# Shaping a minibinder for 3-mercaptopyruvate sulfurtransferase

The target was 3-mercaptopyruvate sulfurtransferase from Mycoavidus cysteinexigens, and the binder was a helical protein of 64 residues.

Target sequence, possibly one domain of the enzyme: MDNLQTGTRLILDARAPERYAGEVEPLDPVAGHIPGARNRFFQTNLQPDGTFKSKEQLRTEFTALLEDWDPRDVIHHCGSGVSGCHNLLAMTHAGLDGSLLYPGSWSEWCADPTRPIAKGREPGKA

Starting binder: QSEEEEELERLALRLFDLLTEVFEENKDNDRYKRARETFEKAIKKFENGESPADVFSFLHEAFP

Predicted starting complex, target first:
Amino acid sequence: MDNLQTGTRLILDARAPERYAGEVEPLDPVAGHIPGARNRFFQTNLQPDGTFKSKEQLRTEFTALLEDWDPRDVIHHCGSGVSGCHNLLAMTHAGLDGSLLYPGSWSEWCADPTRPIAKGREPGKA
Amino acid sequence: QSEEEEELERLALRLFDLLTEVFEENKDNDRYKRARETFEKAIKKFENGESPADVFSFLHEAFP
Repeated sequence: MDNLQTGTRLILDARAPERYAGEVEPLDPVAGHIPGARNRFFQTNLQPDGTFKSKEQLRTEFTALLEDWDPRDVIHHCGSGVSGCHNLLAMTHAGLDGSLLYPGSWSEWCADPTRPIAKGREPGKA
Repeated sequence: QSEEEEELERLALRLFDLLTEVFEENKDNDRYKRARETFEKAIKKFENGESPADVFSFLHEAFP
């Protein structure tokens, strides 16, 4: 899958904001995020008691995050693929079907020193 | 209440399917060892009749 072609997909990063921004990186040797990726920390999908937010609330939040992007053009990732599944499931629960997972995630991306990286709370240029 | 529990159960089963695929694709990667062990515990909790909400809470806390 050519899920990382420039300009054809929206990438959502399920990691905590400080890892996305490159402020903290406890697991991988390179800090930051995939350029153009938007941050959606997977714990934001939950109510305080650990259950999912309502379908309506999730839909509102993901629709705002996706803007005009079609859910079928969305690819989820995180550090190593596990938390990205959480965002994919939350979007599906909200009725926004068809998104994909990048299982290799940040760990695979940052292992190649020729790939671009971004830092800070902004997505950066894809 | 029971509709919400049925929905959460379906979501849990889908999450298990997705995670199984992730762990199969990464079976040789030691970084997944703790996550896999946590996932296996979550399956046992689900099979033992713990509520889907408790199983989701357990899984969410164990994700990196």

The site on the target spanned helices and loops, mainly from Phe41 to Lys55, Gly79 to His93, and Leu101 to Ser107. Every structure and outcome here came from computation, with nothing measured in an assay. Each round mutated the template, meaning the best design so far.

Round 1. E7D and L18F changed the binder's first helix, and F63I its tail. The starting design had no reliable placement on the target, so the old residues had no contacts to describe. Following these mutations, the target was predicted to be bound worse than by the template. The variant was also unplaced, leaving the cause unclear.

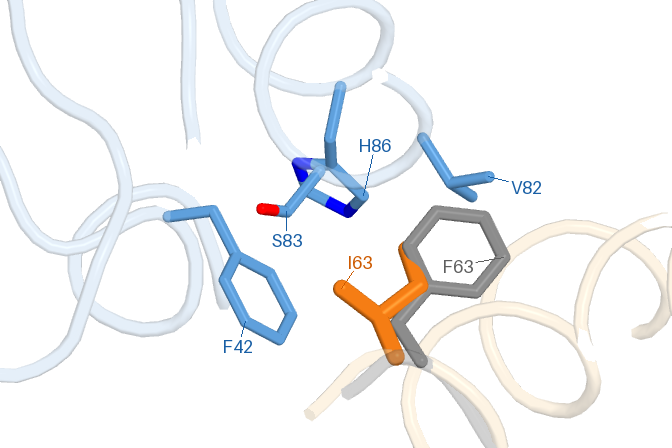
F63I near target Phe42, Val82, Ser83 and His86, with the old side chain gray, the new one orange and target residues blue. Dashes in these pictures mark polar contacts in a single prediction; the text follows the consensus of the predictions, so the two can differ.

Round 2. L19A and V22Q made the first helix less hydrophobic, while H60F put a nonpolar ring on the third. Against the target, the trio made for a worse predicted binder. No dependable pose emerged to show why.

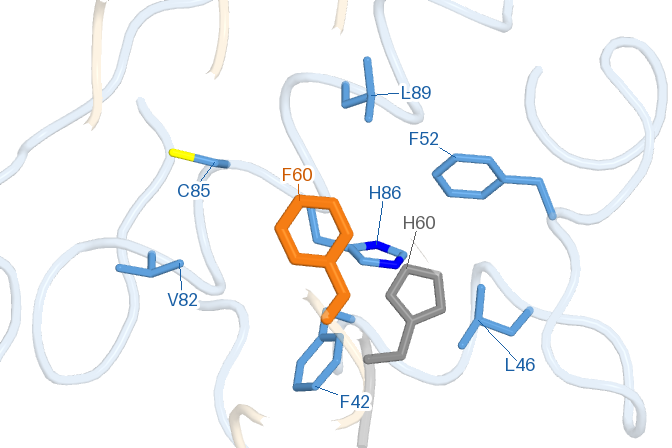
H60F near target Phe42, Leu46, Phe52 and His86.

Round 3. P64S exchanged the binder's rigid terminal proline for a small, polar serine. With this mutation made, recognition was expected to continue about unaltered. The placement stayed uncertain, and the starting design remained the template.

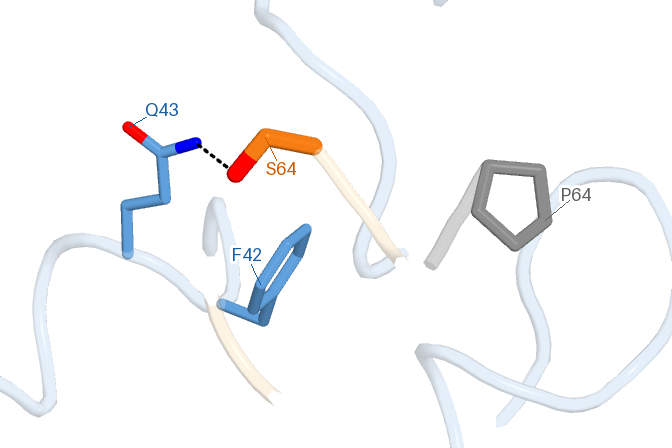
P64S near target Phe42 and Gln43, with the old binder laid onto the new pose.

Round 4. Y32F and F39L took a hydroxyl and a ring from the second helix, and P64Q changed the last residue. Following these mutations, the target was predicted to be bound about as well as before. There were still no trustworthy contacts, and none of the three was kept.

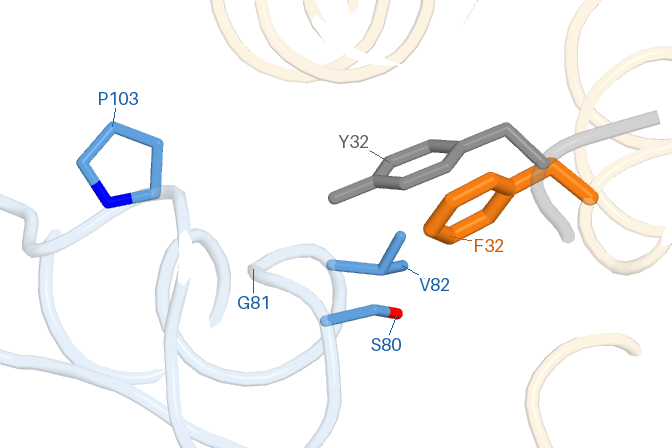
Y32F near target Ser80, Gly81, Val82 and Pro103.

Round 5. L11F and E25V altered the first helix, while F56E replaced a ring on the third with a negative charge. Together they made for a worse binder in the prediction. Without a settled pose, there were no contacts to explain the loss.

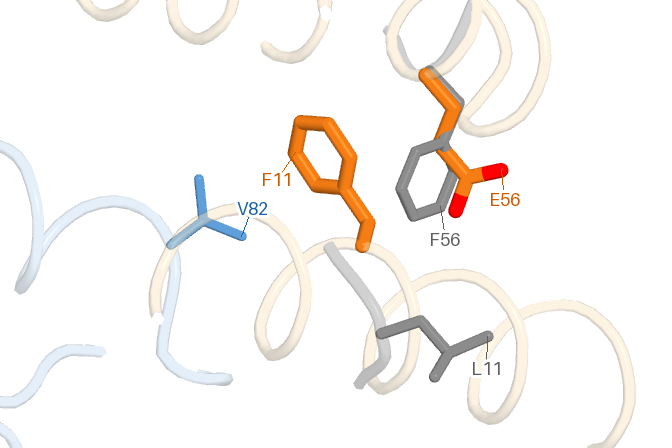
L11F and F56E with target Val82, the old binder laid onto the new pose.

Round 6. L19I reshaped a side chain on the first helix, while R31M and Y32F removed a charge and a hydroxyl from the second. With these made, predicted recognition improved, and the variant became the template. The binder now had a definite position: Ile19 lay against target Val82 and Cys85, Met31 against Gly104, Ser107 and Glu108, and Phe32 against Ser80, Pro103 and Gly104. Small loop residues may leave a surface that nonpolar side chains can approach closely, though no single mutation could be credited.

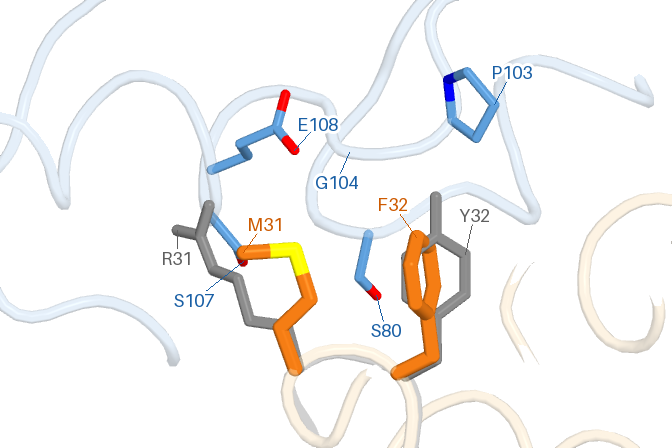
R31M and Y32F near target Ser80, Pro103, Gly104, Ser107 and Glu108, with the old binder laid onto the new pose.

Round 7. P64Q returned alone, replacing a proline that grazed target Arg15, Ala16, Arg19 and Phe41. Following it, the target was predicted to be bound worse than by the template. The pose became uncertain again. Such light contacts hardly explained this, although proline may have steadied the tail once the binder had a position to hold.

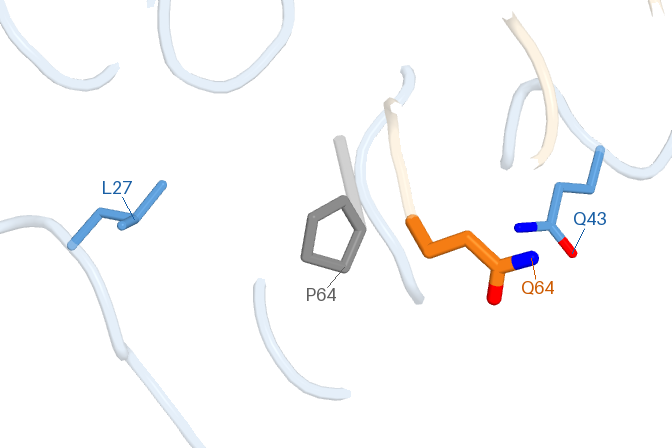
P64Q near target Leu27 and Gln43.

Round 8. L18I, A35D and F63N came together. Binder Leu18 had rested on target Cys85 and Leu89, Ala35 had brushed Ser80 and Val82, and Phe63 had leaned on Val82. The set made for an essentially unchanged predicted binder and was not kept. Ile18 retained only Cys85, Asp35 hydrogen-bonded to Ser80, and Asn63 merely skimmed the target. The new bond may have offset lost packing around Val82.

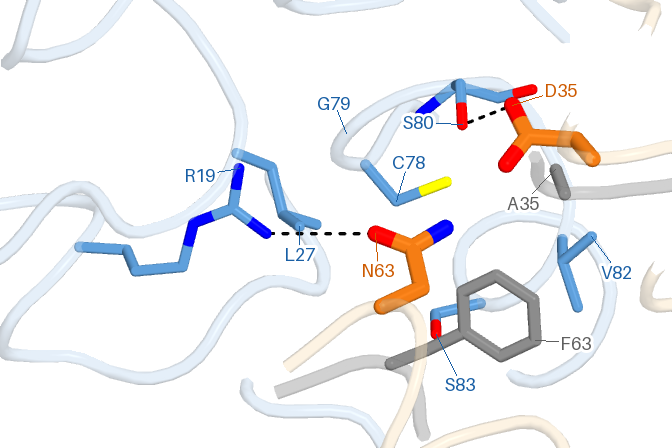
F63N and A35D near target Gly79, Ser80, Val82 and Ser83.

Round 9. H60A trimmed a histidine that lay against target Phe42 and Gln43 and made a backbone hydrogen bond to the latter. With this change, predicted recognition improved greatly, giving a new template. Ala60 kept the bond and its packing against Gln43. Elsewhere, binder Glu7 gained a salt bridge with target Lys55 and contact with His93, and binder Ala53 met Gly50, while a few other contacts lapsed. The smaller side chain probably let the helices seat more comfortably.

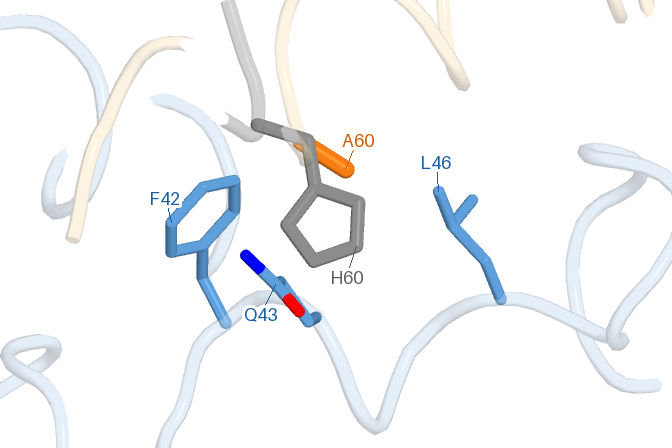
H60A near target Phe42, Gln43 and Leu46.

Round 10. A12V, F23L and M31R were combined. Binder Ala12 had no consistent contact, Phe23 grazed target Ser80 and Val82, and Met31 rested on Ser107. Following these mutations, the target was predicted to be bound worse. Val12 stayed clear, Leu23 brushed Val82, and Arg31 still met Ser107, but binder Phe56 lost target Leu46 and binder Phe63 lost Ser80. The restored charge or the missing ring may have disturbed the fit.

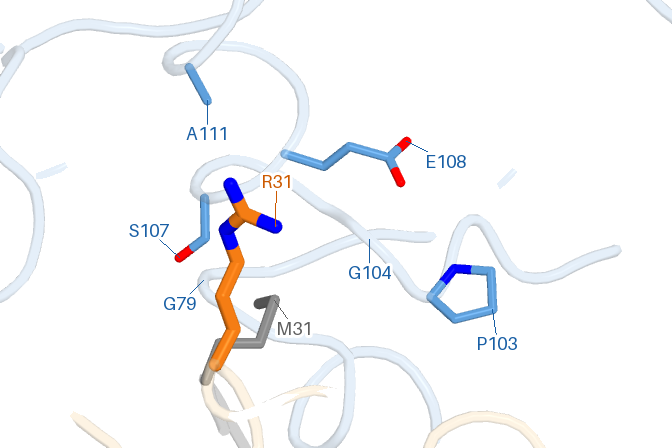
M31R near target Pro103, Gly104, Ser107 and Glu108.

Round 11. F23N put a small amide in place of the ring that grazed target Ser80 and Val82. Against the target, it made for a far worse predicted binder. No reliable pose remained. Since its contacts were so slight, Phe23 may have mattered mainly by supporting the binder's own fold.

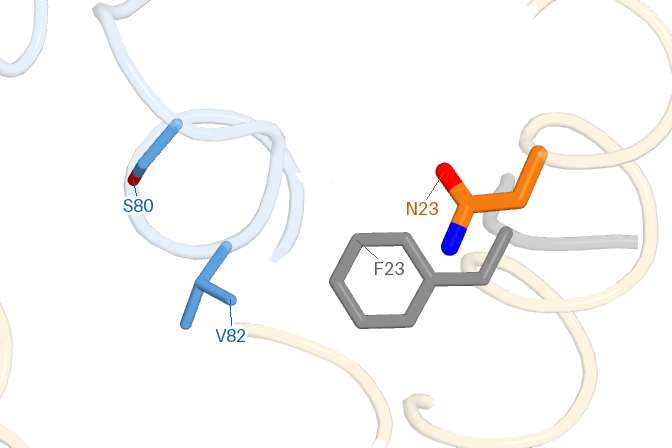
F23N near target Ser80 and Val82, with the variant laid onto the earlier pose.

Round 12. R14L removed the charge from a residue lying against target Leu89. With this swap, recognition was expected to continue much as before, and the template stood. Leu14 met the same partner, suggesting that the contact needed only the hydrocarbon that both side chains offer.

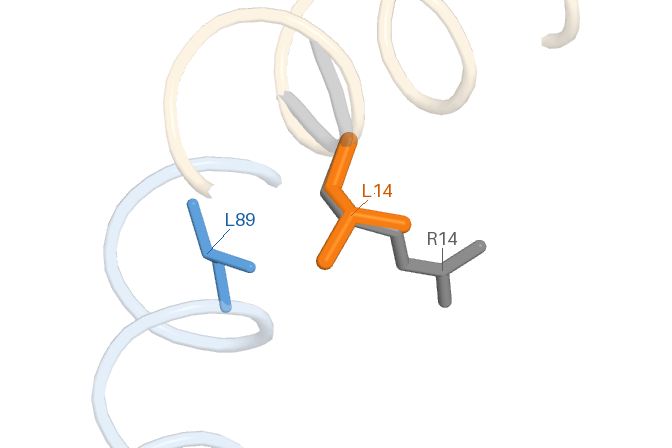
R14L beside target Leu89.

Round 13. F32Y, L59I and A60Q changed two helices. Binder Phe32 had covered target Ser80, Gly81 and Pro103, Leu59 had brushed Phe42, and Ala60 had held Gln43. Following these mutations, the target was predicted to be bound far worse. The binder shifted: Tyr32 hydrogen-bonded to the backbone of target Gly104, Ile59 met Val82, and Gln60 lay on Phe42 without the bond to Gln43. Renewed bulk at 60 or the hydroxyl at 32 could have displaced it.

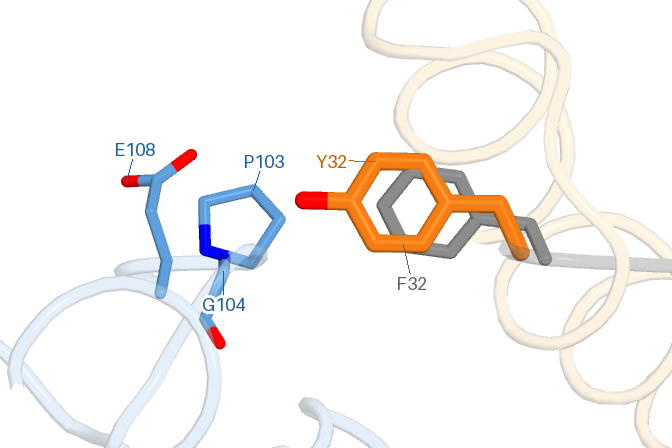
F32Y near target Pro103, Gly104 and Glu108, with the old binder laid onto the new pose.

Round 14. E40L replaced a glutamate on the second helix that had no lasting contact with the target. It made for a roughly unchanged predicted binder and was not kept. Leu40 also stayed off the interface, which probably explained the tolerance.

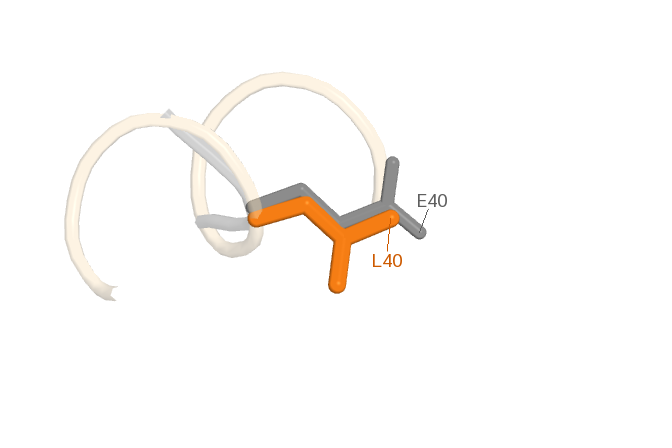
E40L, with no target residue close enough to draw.

Round 15. F56I put a branched side chain where a ring had rested on target Leu46 and Phe52. With this mutation made, predicted recognition deteriorated sharply. Ile56 only grazed target Leu46 and His86. Binder Phe63 also lost target Phe42 and Ser80, and the Glu7 salt bridge broke. Isoleucine probably lacked the reach and flat face to fill this hydrophobic patch.

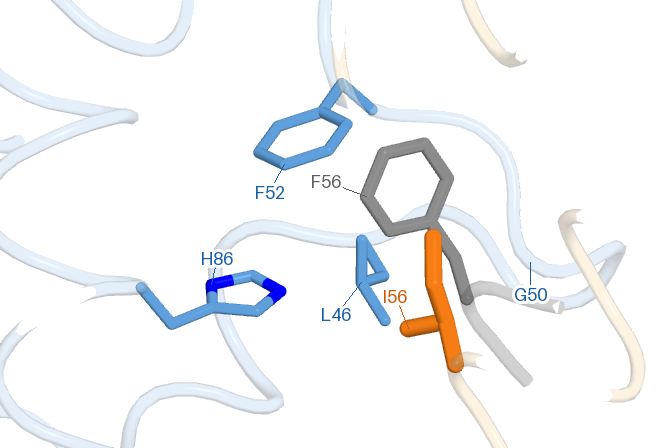
F56I near target Leu46, Gly50, Phe52 and His86.

Round 16. E7V, V22I and F32Y were tried together. Binder Glu7 had engaged target Lys55 and His93, Val22 had skimmed Gly81, Cys85, Leu101 and Pro103, and Phe32 had covered Ser80, Gly81 and Pro103. Following these changes, the target was predicted to be bound far worse. The binder could no longer be placed reliably. Tyr32 had now appeared in two large losses, making it a suspect, though it was never isolated.

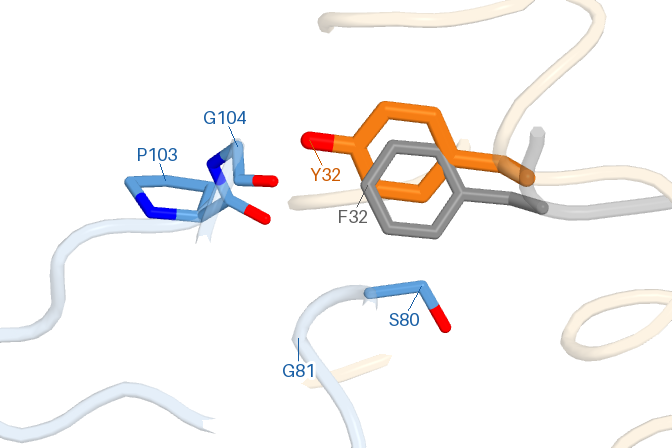
F32Y near target Ser80, Gly81, Pro103 and Gly104.

Round 17. F56Q offered target Leu46 and Phe52 a polar amide instead of the ring. It made for a far worse predicted binder. Gln56 kept Leu46 and hydrogen-bonded to target His86, but lost Phe52, while binder Glu7 and Phe63 suffered the same losses as with isoleucine. A hydrogen bond apparently could not replace aromatic packing here.

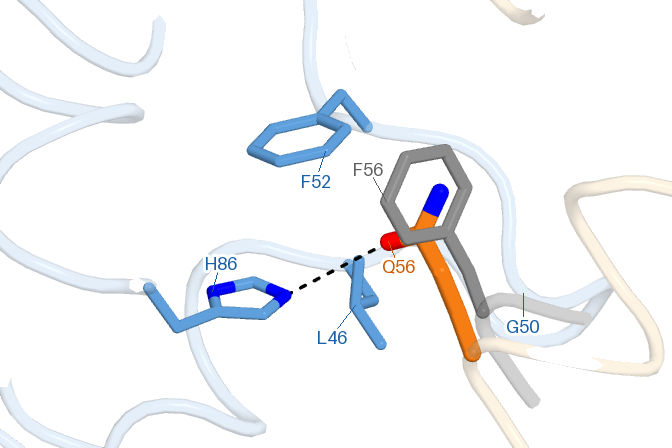
F56Q near target Leu46, Gly50, Phe52 and His86.

Round 18. L11S shortened a leucine nestled among target Phe52, Leu89 and His93. With serine there, predicted recognition deteriorated. Ser11 only brushed target Leu89, Thr92 and His93, the pose moved, and binder Leu15 lost His86. The leucine's nonpolar bulk probably held the first helix in register.

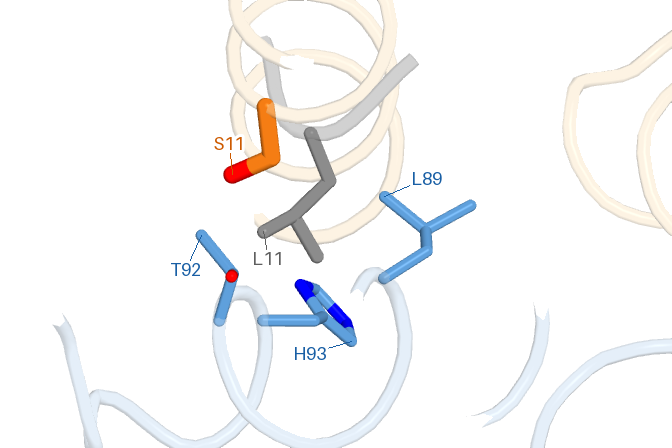
L11S near target Leu89, Thr92 and His93, with the old binder laid onto the new pose.

Round 19. L8Q replaced a leucine resting on target Thr51 with a polar side chain. Following it, the target was predicted to be bound better than by the template, and the mutation was kept. Gln8 still met Thr51 and added a hydrogen bond to the backbone of target Phe52, while binder Phe56 gained Gly50. The amide seemed to suit this loop's exposed backbone, and the gain came despite losing the salt bridge between binder Glu7 and target Lys55.

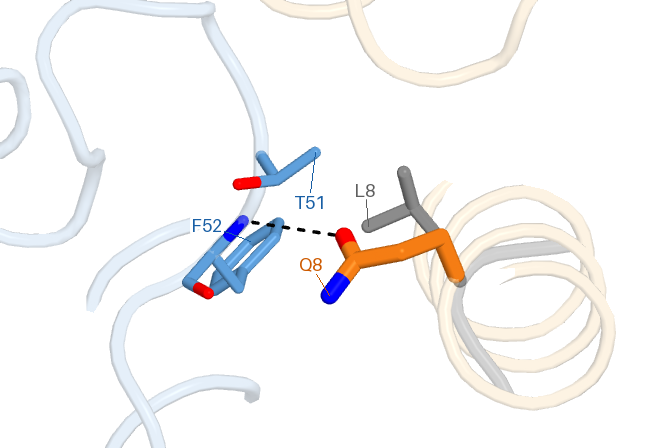
L8Q near target Thr51 and Phe52.

The best design came from round 19 and carried L8Q, L19I, R31M, Y32F and H60A. It was predicted to bind far better than the start, with a confidently modelled interface.

Final binder: QSEEEEEQERLALRLFDLITEVFEENKDNDMFKRARETFEKAIKKFENGESPADVFSFLAEAFP

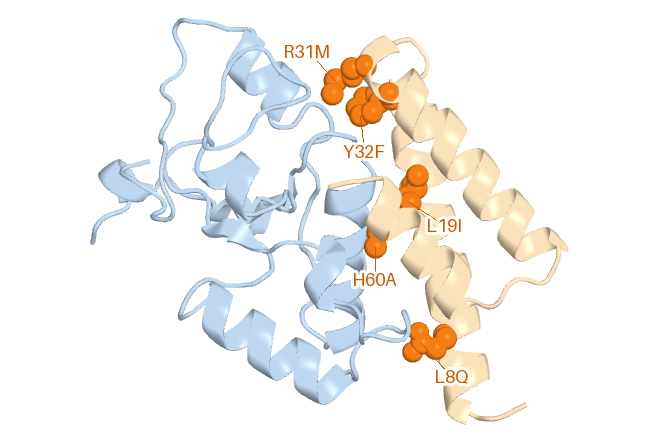
The final complex, with the target pale blue, the binder pale orange and the side chains that differ from the start as orange spheres.

## What this target wants from a binder

The predictions favored a hydrophobic face on the binder's first helix. Leu11, Leu15, Leu18, Ile19 and Val22 lined the target's stretch from Val82 to His93, and position 11 did better with nonpolar bulk than with serine. At the edge, position 8 favored a glutamine able to bond to the backbone of target Phe52.

On the third helix, the predictions favored an aromatic ring at 56, against target Leu46 and Phe52, and a small residue at 60, beside Phe42 and Gln43. The binder's tail laid Phe63 across target Phe42, Ser80 and Val82. Nonpolar Met31 and Phe32 covered the target around Pro103 and Gly104, although the evidence for them came only from combined mutations.

The changes to avoid, by these predictions, were isoleucine or glutamine at 56, a small polar residue at 11 or 23, glutamine for Pro64 once the binder was seated, and possibly tyrosine at 32. Positions 14 and 40 tolerated leucine without benefit. A new hydrogen bond looked most useful when it came with the surrounding packing intact.